Designing a minibinder against a DjlA N-terminal domain protein

Charged and polar groups give up water when a protein covers them, and a binder has to repay that cost. This is the problem posed by our target, the co-chaperone DjlA N-terminal domain-containing protein from a Marinimicrobia bacterium, whose site mixes carboxylates, an arginine and exposed loop backbone with hydrophobic side chains.

Target sequence: MNTDYNIENSKERTPMESLILLLVILGLSDRQLVFEEQTKIQAIVTNHFPEHSEQRYQELLQSTISTIKNLDFNSQTELLKTVSAELKTYYSGKETLPIIFSELKELLEADGIVYSFEAQLLEMINEIWN

Starting binder, 92 residues: QLFIAGFIMIPVKDENGEILPNGKPGEPDEEDLKLYKERVEIYKDVLEKYEKGEIEEGKYTEEQIENQRKMLLYYEAAIKYAEEELAKRKAQ

Co-folded model of the target and the binder:
Amino acid sequence: MNTDYNIENSKERTPMESLILLLVILGLSDRQLVFEEQTKIQAIVTNHFPEHSEQRYQELLQSTISTIKNLDFNSQTELLKTVSAELKTYYSGKETLPIIFSELKELLEADGIVYSFEAQLLEMINEIWN
Amino acid sequence: QLFIAGFIMIPVKDENGEILPNGKPGEPDEEDLKLYKERVEIYKDVLEKYEKGEIEEGKYTEEQIENQRKMLLYYEAAIKYAEEELAKRKAQ
Repeated sequence: MNTDYNIENSKERTPMESLILLLVILGLSDRQLVFEEQTKIQAIVTNHFPEHSEQRYQELLQSTISTIKNLDFNSQTELLKTVSAELKTYYSGKETLPIIFSELKELLEADGIVYSFEAQLLEMINEIWN
Repeated sequence: QLFIAGFIMIPVKDENGEILPNGKPGEPDEEDLKLYKERVEIYKDVLEKYEKGEIEEGKYTEEQIENQRKMLLYYEAAIKYAEEELAKRKAQ
């Protein structure tokens, strides 16, 4: 068991934190998060958590960037699998995951070019959620 | 230069002087520069083929093509920024 990614006591990630991690891992796949991706990420988070504060969103975003920039690709992939499973548990019995998956596809397909590793990450998410 | 809210570190300007968002947090490294150059070549190749009518009809929407043009401009500016920052680092 990888305890680095398991929640213990009061350190459990909220669903909003898991969603932001997922979106940023996908958006940082080119080691850069372009403005259009940042705008789409915030729109997706707002769609699912409409009552969040701007301050809280920015805090989570900065924390997420700091976490991910220190991880290699394999560690980012394992984190992506972990947060995908967290979201599956949170949305169990709801129709939310297909909506999020569609939003992930739109995020990556904005310019019509999806790199092979981005497609692999989407397949991993799909396998975990279905 | 430090990353500030929304991942926009360095103002990058388009041909009209308008600020394009996007930058890498912190200082770029050699791997970043290599990636940016690879991405520029991808967008140049696709856009050249699109302009020559060599792309399958309907493969990209008008919006997707415009986004590709924005990405090309962005990565070209990112290369310039990365080369400048790497040069500063070596001069120290």

None of these binders has been made or tested, and all structures and binding effects are computed. Each design is built on the running best, initially the starting binder, and compared with it. Replacements are always in the binder, and target residues are marked as such.

1. With F7Y, K24D and Y43H applied, predicted binding is greatly reduced. In the running best, F7 rests against target L28, L33 and I65, while Y43 hydrogen-bonds to target D111 and Y115. A hydroxyl in that greasy patch, or the shorter reach of histidine, may outweigh relieving the repulsion between K24 and target R31. The new complex is too uncertain to check.

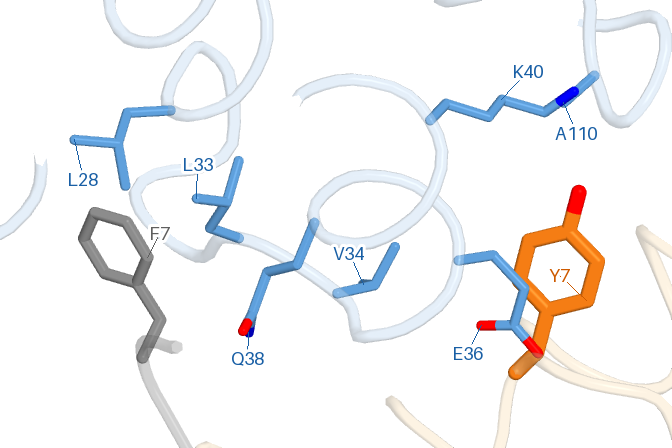
F7Y overlaid on the earlier pose near target L28, L33 and V34, with the old side chain gray, the new one orange and target residues blue. Only one of the repeated predictions is pictured each time, with dashes for its possible hydrogen bonds; some don't hold up in repeat predictions, and the text doesn't count them.

2. After F7L and N67L, the binder is expected to bind far more loosely, and it has no reliable placement. Leucine offers less surface than F7 and cannot reproduce the hydrogen bond from N67 to the backbone of target A110. Either loss could matter.

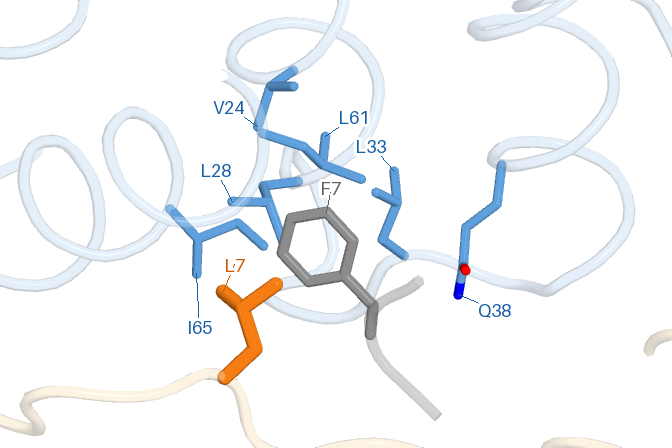
F7L overlaid on the earlier pose, with target L28, L33 and I65.

3. With D29E, R39L and N67I, the binder is predicted to hold the target less firmly. Beforehand, D29 forms a salt bridge with target R31, and R39 with target D30. The new contacts are unresolved, but glutamate keeps its charge, so the two polar-to-hydrophobic replacements seem the likelier causes.

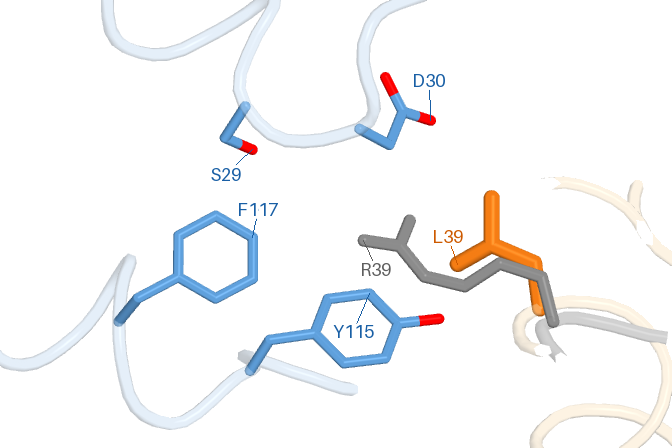
R39L overlaid on the earlier pose, with target D30 and Y115.

4. With F7W and Y43E, the modelled binder grips the target much worse and finds no convincing orientation. Tryptophan may crowd the patch that F7 occupies, and glutamate puts a negative charge where Y43 bonds to the acidic target D111.

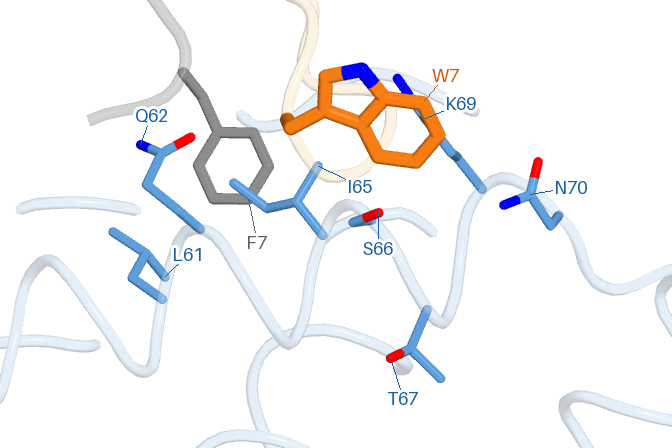
F7W overlaid on the earlier pose, with target Q62, I65 and K69.

5. With I42L and Y74K applied, computed binding is reduced. I42 lies against target Y115, and Y74 against target V34. Altered branching or the loss of the ring could loosen this packing, though no trustworthy structure shows which.

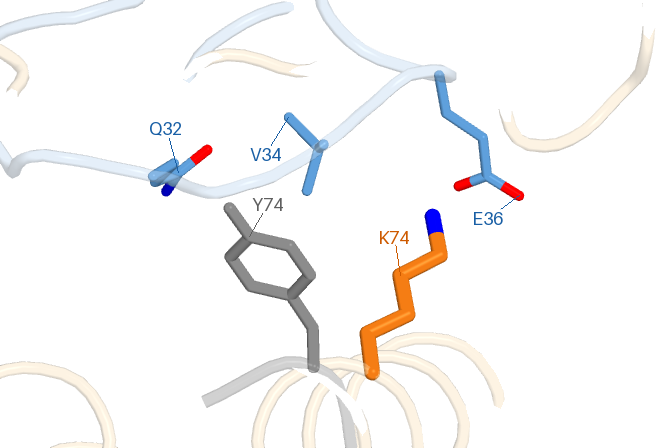
Y74K with target Q32, V34 and E36.

6. After Y36W and Y74H, the binder is predicted to bind tighter. Y36 leans on target Q32, whereas W36 hydrogen-bonds to the backbone of target D30. H74 keeps the contact with target V34 and adds a hydrogen bond to target E36. Both rings offer an NH donor, which plausibly suits this oxygen-rich surface. The binder also shifts, taking F7 off its hydrophobic patch. Both replacements are carried forward.

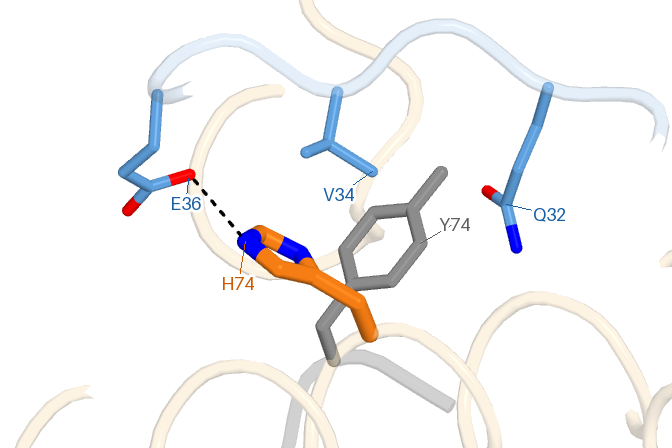
Y74H with target Q32, V34 and E36.

7. With P25Q and Q64L, the binder is expected to hold the target far less firmly, and its position is uncertain. P25 only grazes target K69, but proline may stiffen its strand. Q64 hydrogen-bonds to the backbone of target E109, which a leucine side chain cannot do.

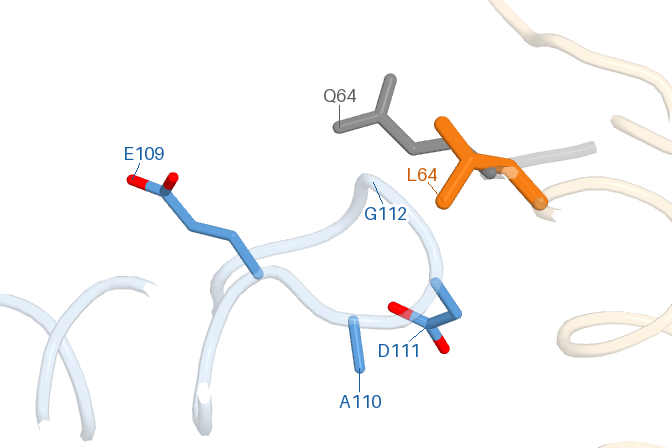
Q64L with target E109, D111 and G112.

8. With F3H, L35R and K70M, the predicted grip is much worse. F3 has no lasting contact and K70 merely brushes target E36, while L35 sits against target D30. Arginine there might be too long, or be repelled by target R31, but no dependable complex emerges to test the idea.

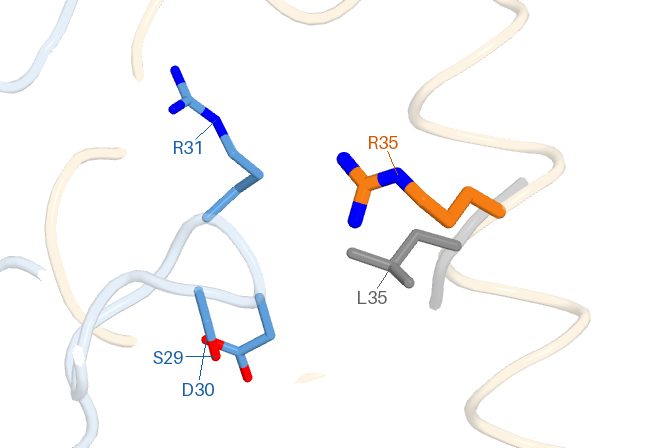
L35R overlaid on the earlier pose, with target D30 and R31.

9. With I10L, W36Q and N67H applied, modelled binding is sharply reduced, leaving the new contacts unknown. I10 hardly reaches target Q38, whereas W36 and N67 bond to the target backbone at D30 and A110. Their successors can also donate hydrogen bonds, so the trouble may lie in reach and shape.

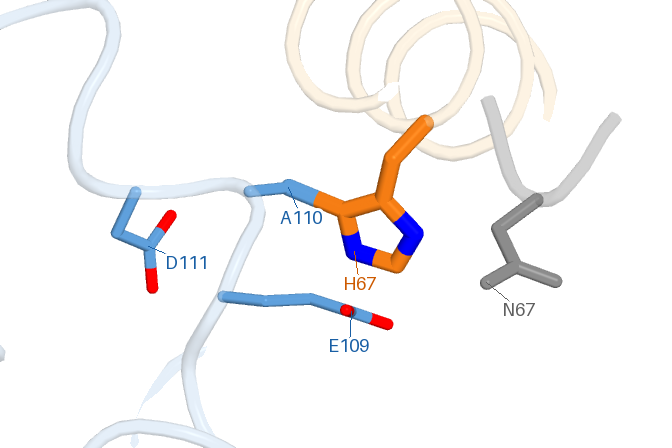
N67H with target E109, A110 and D111.

10. After R39F and Q68E, the binder is predicted to bind far more loosely, with no clear docking position. R39 lies against target Y115, and Q68 bonds to the backbone of target D111. Removing a positive charge and adding a negative one probably works against these acidic loops.

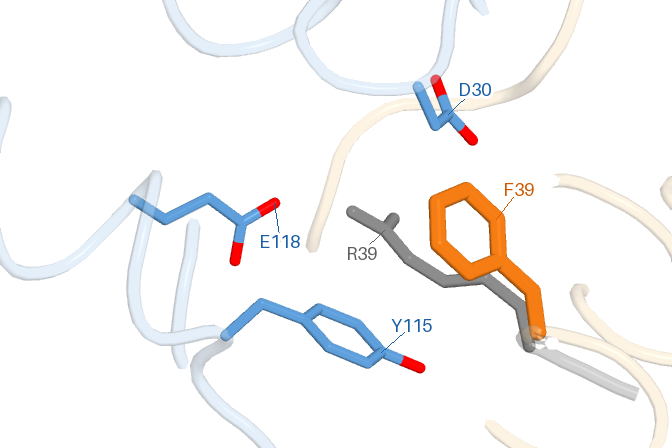
R39F overlaid on the earlier pose, with target D30, Y115 and E118.

11. With D32E and K70H, the computed hold is much weaker, and the binder cannot be placed reliably. D32 forms a salt bridge with target R31, which an extra methylene could misalign. K70 scarcely meets target E36. These contacts do not fully explain so large a loss.

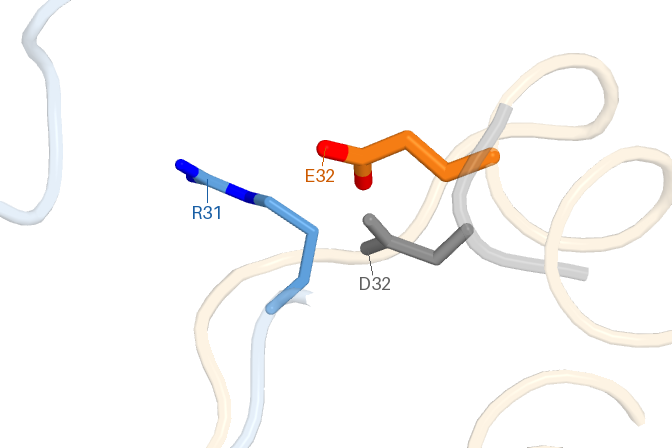
D32E overlaid on the earlier pose, with target R31.

12. With M9Y, G23L and M71Y, this binder is expected to grip the target better. Y9 gives up the contact M9 makes with target L33. However, the binder shifts, and L23 pairs backbone to backbone with that residue while touching target Q38. Where M71 makes only glancing contacts, the broad ring of Y71 covers target V34, E36 and D111. Either gain could be responsible, and all three replacements join the running best.

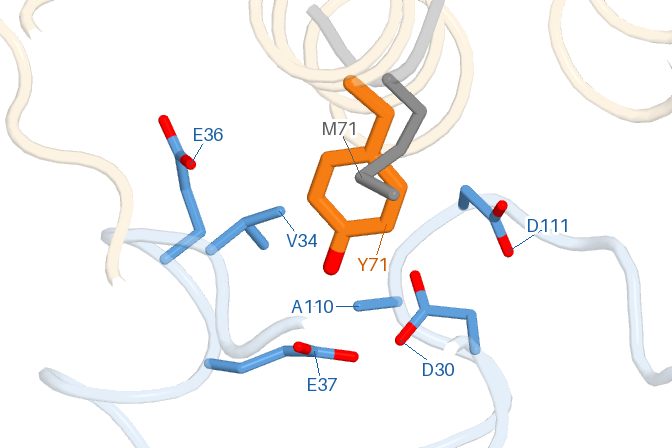
M71Y with target V34, E36 and D111.

13. With I4T and W36N applied, predicted binding is reduced. Position 4 loses a faint contact with target Q62. N36 hydrogen-bonds to target Q32, but W36 both bonds to the backbone of target D30 and lies across target R31 and Q32. The small amide probably cannot replace that surface. The binder also moves, and E31 loses its salt bridge to target R31.

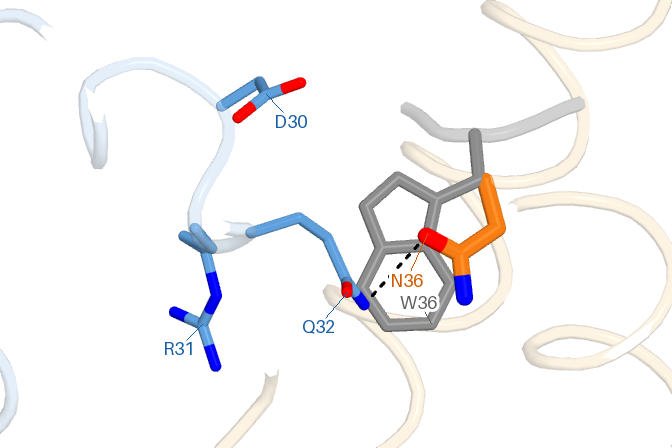
W36N with target D30, R31 and Q32.

14. After R39L, I42L and N67Q, the modelled binder binds far more loosely, with no well-defined interface. Leucine cannot keep the salt bridge from R39 to target D30, and two side chains touching target Y115, R39 and I42, change at once. Glutamine may also overshoot the backbone of target A110, where N67 bonds.

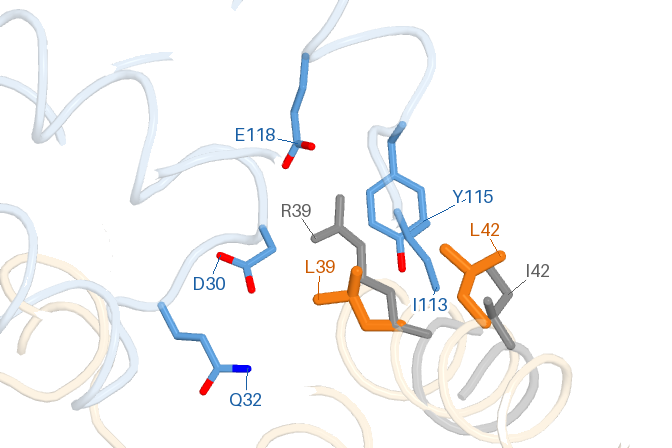
R39L and I42L overlaid on the earlier pose, with target D30, I113 and Y115.

15. With F3W and Y60V, the binder is predicted to hold the target less firmly. W3 gains only a light touch on target Q62, while V60 loses the contact Y60 makes with target G112. Glycine leaves backbone exposed for a ring to cover, and valine is probably too short to do so.

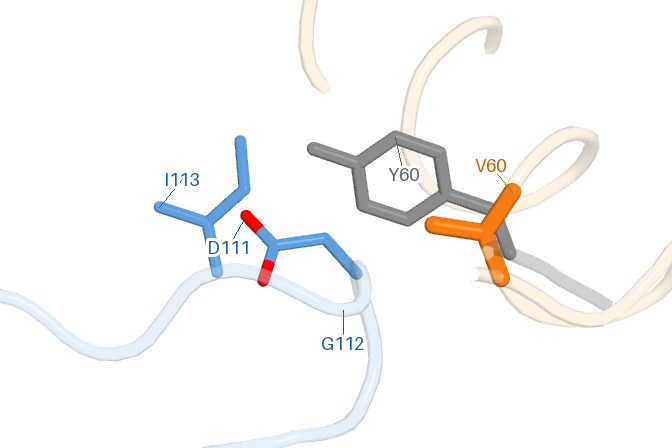
Y60V with target D111, G112 and I113.

16. With E31L and H74Y, the computed grip is about the same. Y74 touches target V34 and bonds to target E36 just as H74 does. L31 still meets target R31 but loses the salt bridge, perhaps offset by a new one between K70 and target E36. The running best is unchanged.

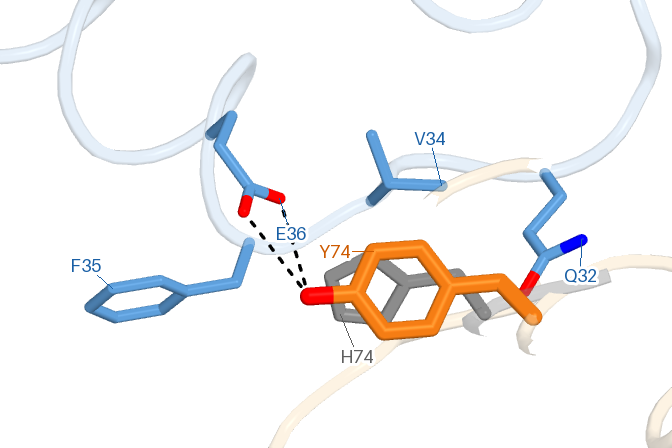
H74Y with target V34, F35 and E36.

17. With I4F, Q68M and Y71S applied, binding is expected to be reduced. F4 makes no steady contact. M68 trades the hydrogen bond from Q68 to the backbone of target D111 for added packing on target I113. S71 bonds to target E36 but loses the ring's packing across target V34, E36 and D111, a plausible source of the decline.

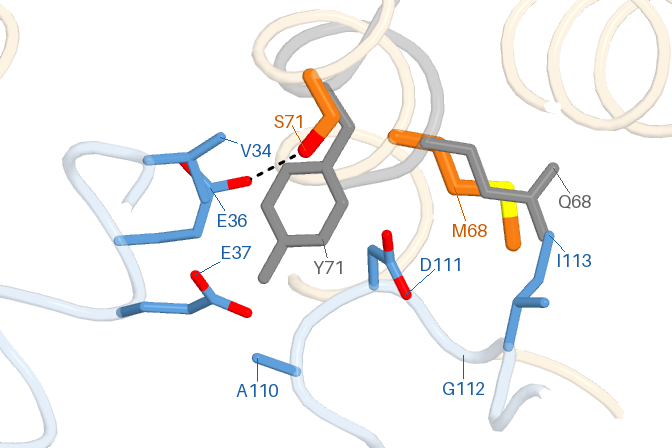
Y71S and Q68M with target V34, E36, D111 and I113.

18. After K24A and Q68M, the binder is predicted to bind far tighter. Alanine removes a positive charge near target R31. Methionine again gives up the backbone bond and lies against target D111 and I113, this time with Y71 present. Elsewhere, A5 settles against target I65 and S66, and F7 against target L28. Less repulsion and better packing may both contribute, and both replacements are kept.

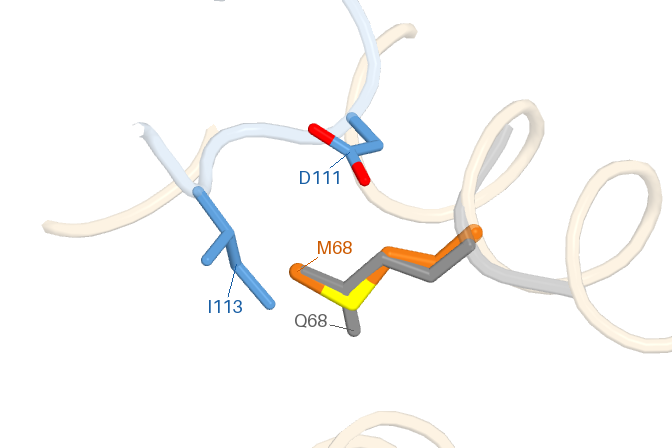
Q68M with target D111 and I113.

The best design overall is design 18, which carries M9Y, G23L, K24A, Y36W, Q68M, M71Y and Y74H. It is predicted to bind far better than the starting binder, and its interface is modelled with confidence.

Final sequence: QLFIAGFIYIPVKDENGEILPNLAPGEPDEEDLKLWKERVEIYKDVLEKYEKGEIEEGKYTEEQIENMRKYLLHYEAAIKYAEEELAKRKAQ

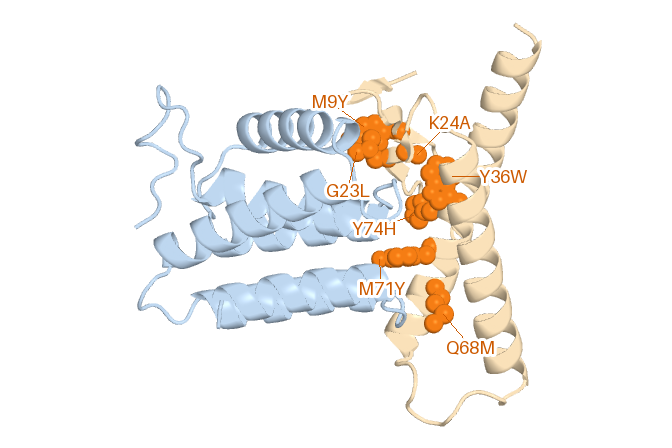
The final complex, with the target pale blue, the binder pale orange and side chains that differ from the start as orange spheres.

The predictions favor a binder that meets the target's loops with precisely placed polar groups. At target D30 and R31, they favor aspartate at binder position 32 and arginine at 39 for salt bridges, with W36 and Y75 supplying hydrogen bonds. Along target E109 to Y115, they favor hydrogen bonds from binder Y43, Q64 and N67, surrounded by packing from I42, Y60 and M68.

Over target V34 and E36, they favor rings: tyrosine at binder position 71, and histidine or tyrosine at 74. On the binder's strands and adjoining loop, they favor nonpolar I4, A5 and F7 against the target's helices, L23 pairing with the backbone of target L33, and a small neutral residue at 24.

They disfavor designs that put new acids near target D111, strip the charge from binder R39, alter binder Q64 or N67, or replace the rings at 36, 60 and 71 with smaller groups. Since every design changes several residues together, each of these preferences remains an inference.